Designing a nanobody against a Zobellia arsenate reductase family protein

The target is an arsenate reductase family protein from Zobellia, or possibly one domain of it. The binder is a nanobody, numbered sequentially along its chain. All structures and binding outcomes here are computed predictions, with no assay behind them.

Target sequence: MPELATSEYEIILYYNPSRASAEKTLAYAIGEGLPVRDVDILKNIFTGTQLEELAERLSVTLEGLVNKEHPDFPSQFNDANLSDNDWIKLLRKSPKYIKEPIAIRGHKSIFVETPSDLSRL

Starting binder: QVQLQESGGGLVQAGGSLRLSCAASGSIPRFYYTGWYRQAPGKEREQVAGITKTKFEVYADSVKGRFTISRDNDTVYLQMNSLKPEDTAVYYCAAFDHESGPPPRVDRYWGQGTQVTVSS

Folding the sequences together gives this model.
């Protein structure tokens, strides 16, 4: 079974490089000299098992991994009662809808809301 | 090969202002991140301010409200107002290229530095 990449020393940063939030977060890490390993979520598609592990680590449901505020997010899914498997299929087909950035260091896993959140890992 | 050159340093009285400039032989906008760092004698180099490709600004707490970073084409500026003797240091411009991938790569380019001295 593939596992999520983790490191006790490096911050593993899962992001979409085309998003402003990702740029701000990675720039913070680079400018502060934090040990970061960035992973492009559009080029490195999570497996269903990895998405389940991610949700568990972040203490959210699979639906909780979905960025419904994404400008291209289809409005018909805002109130949809989809199964976990349906959410997994959506996120694997359209990883741009994954809430990002996500940062992992050791057993700590967070959604990055402001770039300085990286200093708490 | 990218080369960075700082200018605008000098001697100024406390409460005064200076504007530092950083020019690159290559295009500043192509860098993922550009920043100003300073190093006082006997201290470690610290980040003062930085600016991203999309002009998101970062500041050290010690300079917030007094210093402003900006970028205009191939030049990055640091406007320093309300200067204090504690701001005395050599100020360095740095630029960072970044490539994702296994392994990720960060290329760092540093200027030679410009002295800022704030007298009381």
């Amino acid at each position: 079974m593939p596992e999520l990449a983790t490191s006790e020393y490096e911050i593993i940063l899962y992001y979409n490089p085309s998003r402003a939030s990702a740029e701000k977060t990675l720039a913070y890490a680079i400018g502060e000299g934090l040990p970061v390993r960035d992973v492009d979520i559009l080029k490195n598609i999570f497996t269903g098992t990895q998405l389940e592990e991610l949700a568990e680590r972040l203490s959210v449901t699979l639906e909780g991994l979905v960025n419904k505020e994404h400008p291209d997010f289809p409005s018909q899914f805002n109130d949809a009662n989809l199964s976990d498997n349906d959410w997994i299929k959506l996120l694997r087909k359209s990883p741009k809808y994954i809430k990002e950035p996500i940062a992992i260091r050791g057993h700590k896993s967070i959604f990055v809301e402001t770039p300085s959140d990286l200093s708490r890992l | 090969q990218v080369q960075l050159q700082e200018s605008g340093g000098g001697l100024v009285q406390a409460g005064g202002s200076l504007r530092l400039s950083c020019a690159a032989s290559g295009s500043i906008p192509r860098f993922y991140y550009t920043g100003w760092y300073r190093q006082a004698p006997g201290k470690e180099r610290e980040q003062v301010a930085g600016i991203t490709k999309t002009k998101f600004e970062v500041y050290a707490d010690s300079v917030k409200g007094r210093f402003t970073i900006s970028r205009d084409n191939d030049t990055v500026y640091l406007q320093m107002n309300s200067l204090k003797p504690e701001d005395t240091a050599v100020y360095y411009c740095a630029a960072f290229d970044h490539e994702s991938g296994p392994p990720p790569r960060v290329d760092r380019y540093w200027g030679q530095g410009t002295q800022v001295t704030v007298s009381s």

The site is a helical stretch of the target from A20 to E32, plus nearby strand residues V36, R37 and D38. It mixes greasy side chains, such as L26 and I30, with charged ones, such as E23 and K24. Each variant carries one or more swaps in the binder and is compared with the parent, the best design so far.

Problem: The binder's H98, in CDR3, rests against target L26 and I30 and hydrogen bonds to D38. Does H to K at position 98 disrupt association?

Solution: Yes, predicted association is disrupted, and the parent stays. No reliable pose emerges. Lysine could complement the charge of D38, but its flexible chain may be a poor substitute for a flat ring here.

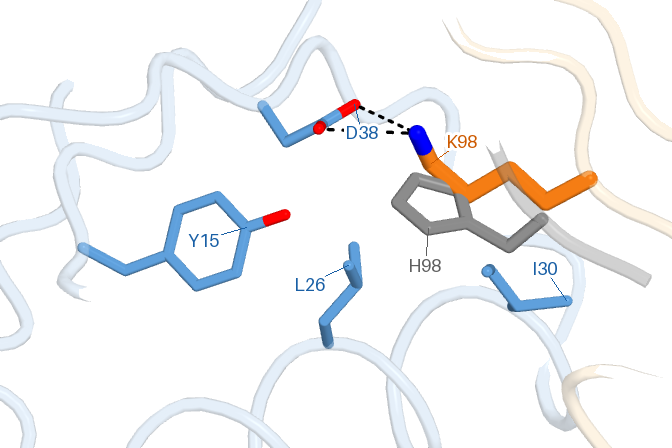
H to K at position 98 near target L26, I30 and D38, with the old side chain gray, the new one orange and target residues blue. In every panel, a dashed line is a polar contact in that particular model; some don't hold up in repeat predictions, and the text doesn't count them.

Problem: The binder's V58, in CDR2, makes no consistent contact with the target. How does binding shift, if at all, with V to L at position 58?

Solution: Predicted binding shifts sharply upward, and this variant becomes the parent. L58 reaches target K24, A27 and Y28, while the binder's framework residue Y37 settles against target G31. Leucine's extra carbon probably bridges a gap to this patch of helix.

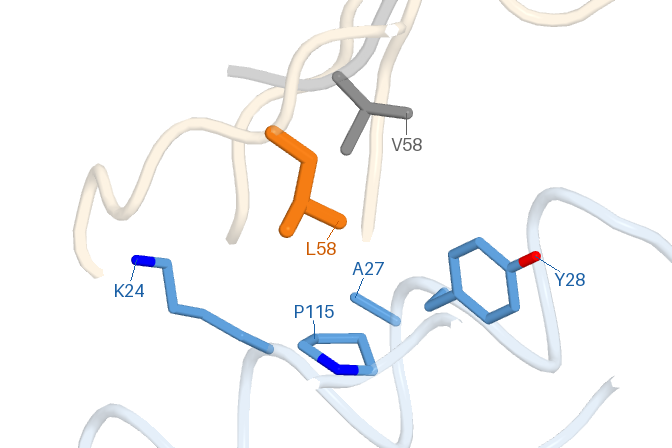
V to L at position 58, with target K24, A27 and Y28.

Problem: The binder's L58 now lies against target K24, A27 and Y28. What does L to D at position 58 do to binding?

Solution: It greatly weakens predicted binding, so leucine stays. The variant has no dependable pose. Although target K24 is positive, the patch probably offers mainly carbon surface, where burying a carboxylate is costly.

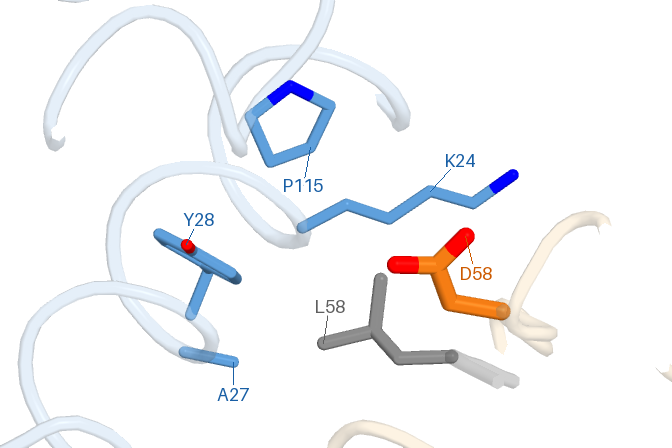
L to D at position 58, with target K24, A27 and Y28.

Problem: The binder's F96, in CDR3, leans on target I30. What's the likely effect of F to L at position 96?

Solution: Likely a loss in binding, and the parent stays. L96 still meets target I30, and the binder's R108 gains a hydrogen bond to that residue's backbone, so the contacts do not explain the loss. The broader ring may simply fill the space better.

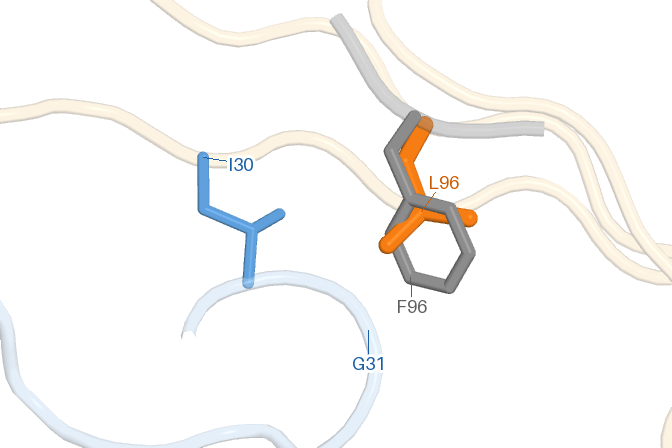
F to L at position 96, with target I30 and G31.

Problem: The binder's T52, in CDR2, sits against target E23 and hydrogen bonds to it. Is T to F at position 52 tolerated without loss of affinity?

Solution: No, much predicted affinity is lost, and threonine stays. F52 touches target E23, L26, A27 and I30, but the hydrogen bond is gone and the binder docks differently. The ring probably does not fit the original arrangement, so touching more residues brings no benefit.

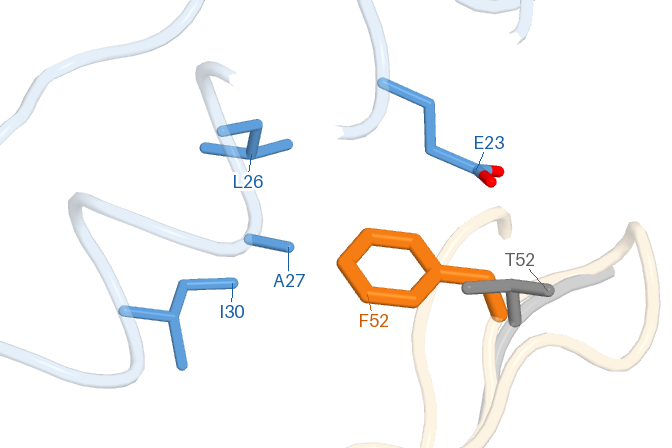
T to F at position 52, with target E23, L26, A27 and I30 and the old binder laid onto the new pose.

Problem: In CDR1, the binder's Y32 covers target L26, A27 and I30, and its Y33 covers A27 and G31. In CDR3, its S100 hydrogen bonds to target D38. Do Y to F at positions 32 and 33 and S to V at position 100 together disrupt association?

Solution: Yes, predicted association is severely disrupted, and the parent stays. Both rings keep their contacts, with F32 adding target E23, but V100 only grazes Y15 and D38. The binder's Q47 also loses its hydrogen bond to target E32. Valine's inability to bond to D38 is a plausible cause, though the swaps are not separated.

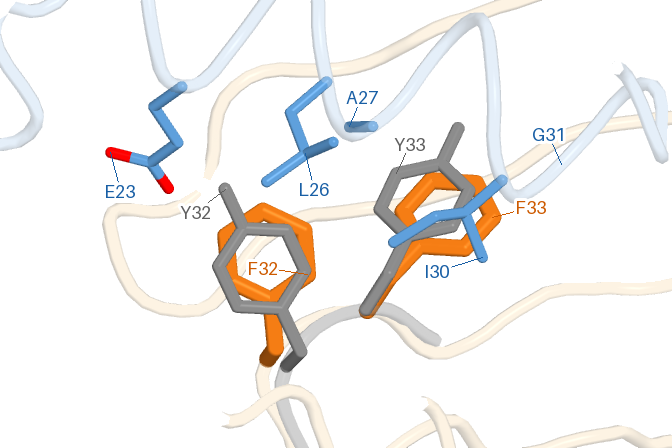
Y to F at positions 32 and 33, with target E23, L26, A27, I30 and G31.

Problem: The binder's T54, in CDR2, contacts target E23 and hydrogen bonds to it. How does binding shift, if at all, with T to N at position 54?

Solution: Predicted binding shifts upward, making this the new parent. N54 keeps both interactions and adds a hydrogen bond from its own backbone to target E23. Asparagine often suits tight turns, and may help the loop present its donors to the carboxylate.

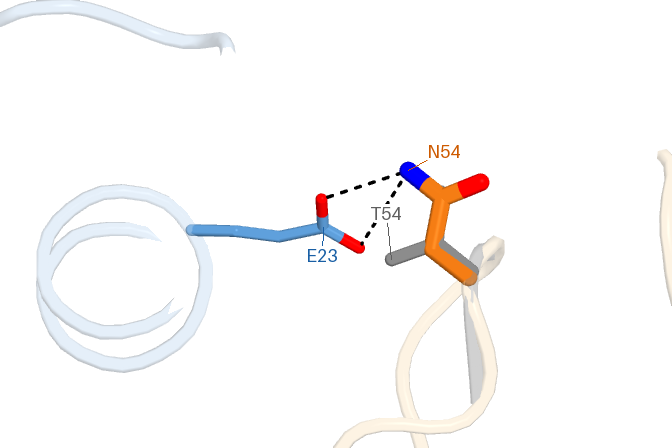
T to N at position 54, with target E23.

Problem: The binder's N54 bonds to target E23, its L58 covers K24, A27 and Y28, and its S100 bonds to D38. What do N to R at position 54, L to D at position 58 and S to K at position 100 do to binding?

Solution: They greatly weaken predicted binding, and the parent stays. No convincing pose is found. Each new charge has an opposite charge nearby on the target, but that is evidently not enough. D58 is already a large predicted loss alone, so little can be concluded about the other swaps.

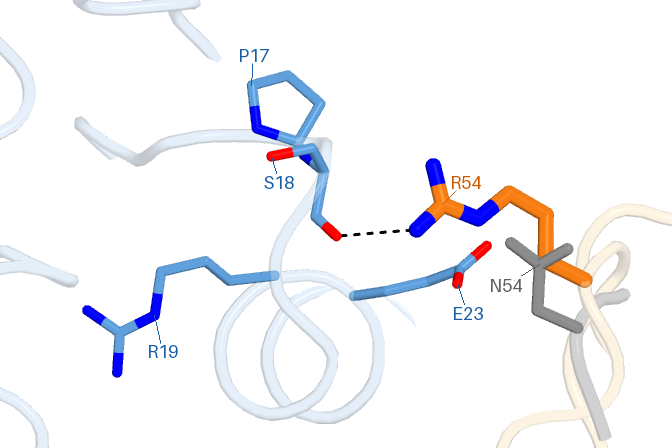
N to R at position 54, with target P17, S18, R19 and E23.

Problem: The binder's Y32 covers target L26, A27 and I30. In CDR2, its F56 covers A20, E23 and K24, and its L58 covers K24, A27 and Y28. What's the likely effect of Y to G at position 32, F to Y at position 56 and L to F at position 58?

Solution: Likely a large loss in binding, so the parent stays. Y56 keeps the same partners, but G32 has no lasting contact and F58 reaches only target A27. Uncovering two greasy patches could account for this, though no single swap can be blamed.

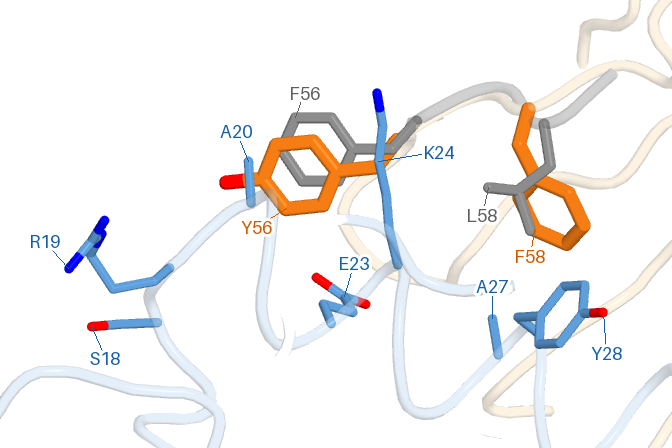
F to Y at position 56 and L to F at position 58, with target A20, E23, K24, A27 and Y28.

Problem: In the parent, H98 touches target I30 and hydrogen bonds to D38. Is H to Y at position 98 tolerated without loss of affinity?

Solution: Yes, predicted affinity is about unchanged, and the parent keeps histidine. Y98 preserves the hydrogen bond and lies against target L26, I30 and D38, while the binder's V106 loses touch with I30. Given the lysine result, this position seems to suit a ring that can donate a hydrogen bond.

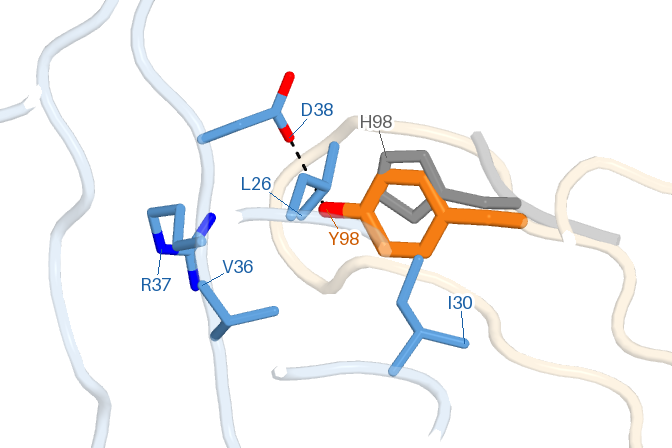
H to Y at position 98, with target L26, I30 and D38.

Problem: The binder's Y32 covers target L26, A27 and I30, its Y33 covers A27 and G31, and its F56 covers A20, E23 and K24. Do Y to F at position 32, Y to L at position 33 and F to N at position 56 together disrupt association?

Solution: No, predicted association is promoted, and all three swaps enter the parent. F32 adds target E23 to its contacts, L33 keeps only A27, and N56 hydrogen bonds to E23 while still touching A20 and K24. The backbone of the binder's E57 gains a bond to target K24. The bonds from binder Q47 to target E32 and from the N54 backbone to target E23 are lost. A smaller, polar residue at 56 may let CDR2 settle closer, but the credit belongs to the set.

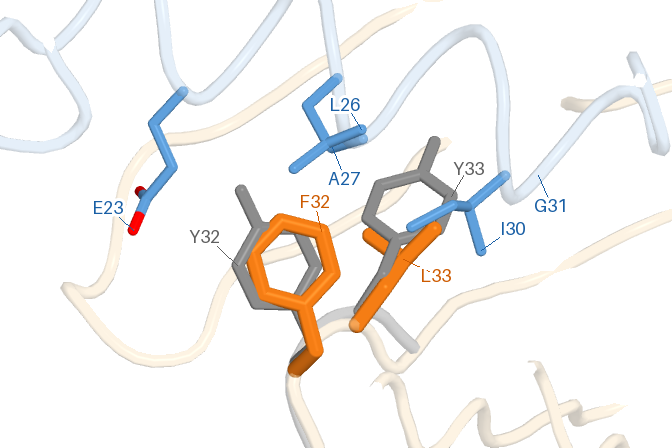
Y to F at position 32 and Y to L at position 33, with target E23, L26, A27, I30 and G31.

Problem: The binder's L33 touches target A27, its N54 bonds to E23, and its S100 bonds to D38. How does binding shift, if at all, with L to K at position 33, N to H at position 54 and S to R at position 100?

Solution: Predicted binding shifts far downward, and the parent stays. The binder moves, none of the new residues holds a contact, and its E57 backbone lets go of target K24. Together, these bulkier or charged side chains probably cannot reproduce the close fit.

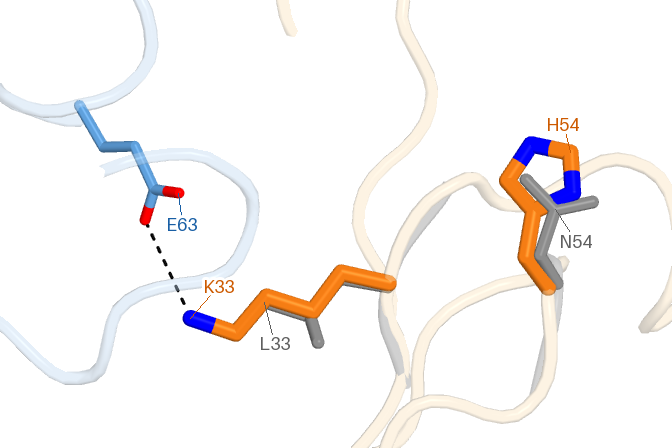
L to K at position 33 and N to H at position 54, with target E63 and the old binder laid onto the new pose.

Problem: The binder's N56 touches target A20 and K24 and hydrogen bonds to E23. What does N to W at position 56 do to binding?

Solution: It weakens predicted binding, so asparagine stays. W56 touches all three residues but makes no hydrogen bond. The binder's N54 regains its backbone bond to target E23, while its E57 loses the bond to K24 and its F96 loses contact with G31. This single swap supports the idea that a compact donor suits position 56 better than a large ring.

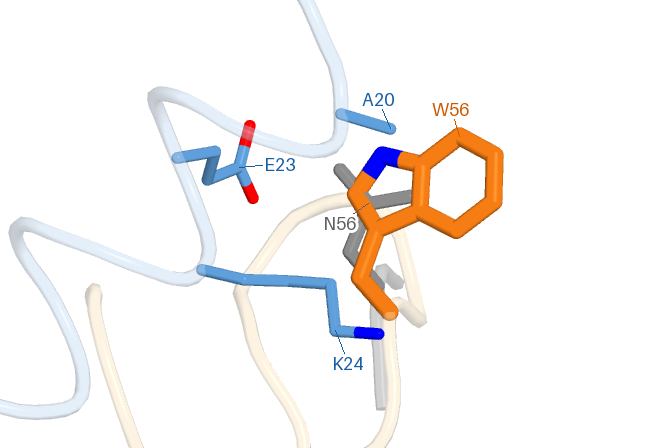
N to W at position 56, with target A20, E23 and K24.

Problem: The binder's T52 touches and bonds to target E23. In CDR3, its V106 rests on target I30, and its R108 just brushes I30 and G33. What's the likely effect of T to S at position 52, V to E at position 106 and R to F at position 108?

Solution: Likely a large loss in binding, and the parent stays. S52 keeps the hydrogen bond but not the snug contact, E106 scarcely reaches target I30, and F108 finds no stable partner. The binder's H98 gains contact with target D38, but its E57 bond to K24 and F96 contact with G31 disappear. A charge beside greasy I30 is one suspect, though it is not tested alone.

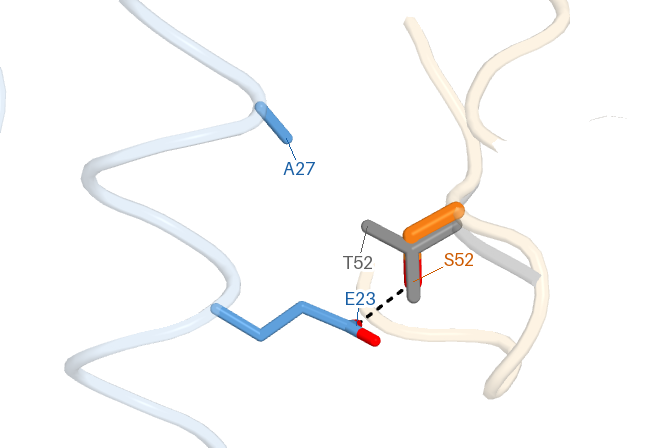
T to S at position 52, with target E23 and A27.

Problem: The binder's E57, in CDR2, hydrogen bonds to target K24 through its backbone. Is E to Y at position 57 tolerated without loss of affinity?

Solution: Yes, predicted affinity is essentially unchanged, and the parent keeps glutamate. Y57 makes the same backbone bond, which probably explains why the side chain matters little. The binder's Y37 loses its bond to the target's G31 backbone at no evident net cost.

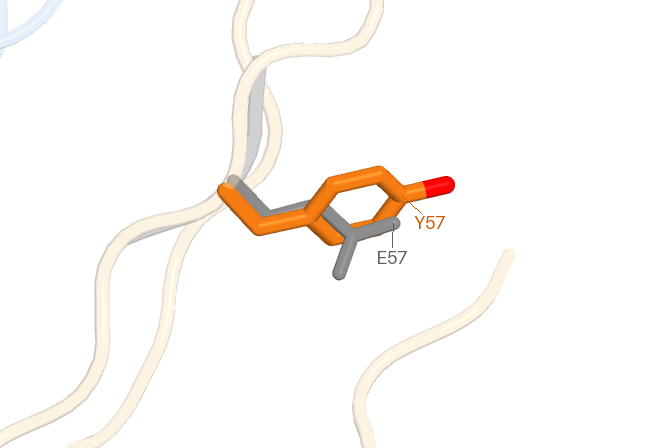
E to Y at position 57, with no target residue close enough to be drawn.

Problem: In the parent, F96 lies against target I30 and G31. Does F to R at position 96 disrupt association?

Solution: Yes, predicted association is severely disrupted, and phenylalanine stays. R96 touches target I30 and bonds to its backbone, but no longer meets G31. The binder also loses the E57 bond to target K24 and the V106 contact with I30. One new hydrogen bond probably cannot pay for placing a charge in this nonpolar cluster.

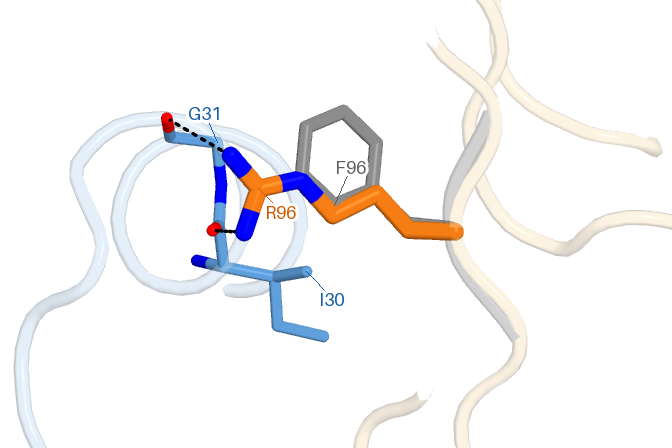
F to R at position 96, with target I30 and G31.

The best design overall carries Y to F at position 32, Y to L at 33, T to N at 54, F to N at 56 and V to L at 58. It is predicted to bind far better than the starting binder, with a confidently modelled interface.

Final binder: QVQLQESGGGLVQAGGSLRLSCAASGSIPRFFLTGWYRQAPGKEREQVAGITKNKNELYADSVKGRFTISRDNDTVYLQMNSLKPEDTAVYYCAAFDHESGPPPRVDRYWGQGTQVTVSS

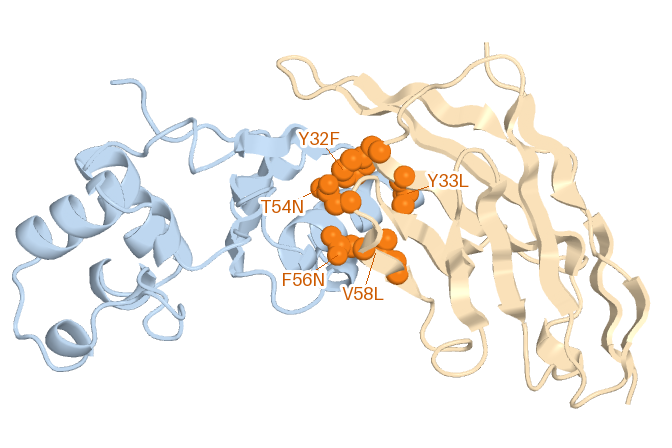
The final complex, with the target pale blue, the binder pale orange and side chains that differ from the start as orange spheres.

The predictions favor nonpolar cover for the target's helix. Leucine at binder position 58, against target K24 and Y28, gives the largest predicted gain. The binder's F32, L33, F96 and V106 cover target L26, A27, I30 and G31 between them, with phenylalanine preferred at 96. Binder Y37 bonds to the target's G31 backbone, and binder P104 rests on target R37.

At the target's acidic residues, the predictions favor neutral hydrogen bond donors. The binder's compact T52, N54 and N56 surround target E23, while its H98 and S100 hold target D38. Tyrosine serves about equally well at binder positions 98 and 57, the latter working through its backbone.

The predictions disfavor large rings at binder positions 52 and 56, and charges at 58, 96 and 98, even with an opposite charge nearby. Every variant that replaces S100 also fares much worse, though always alongside other swaps. Close fit appears to count for more here than extra bulk or charge.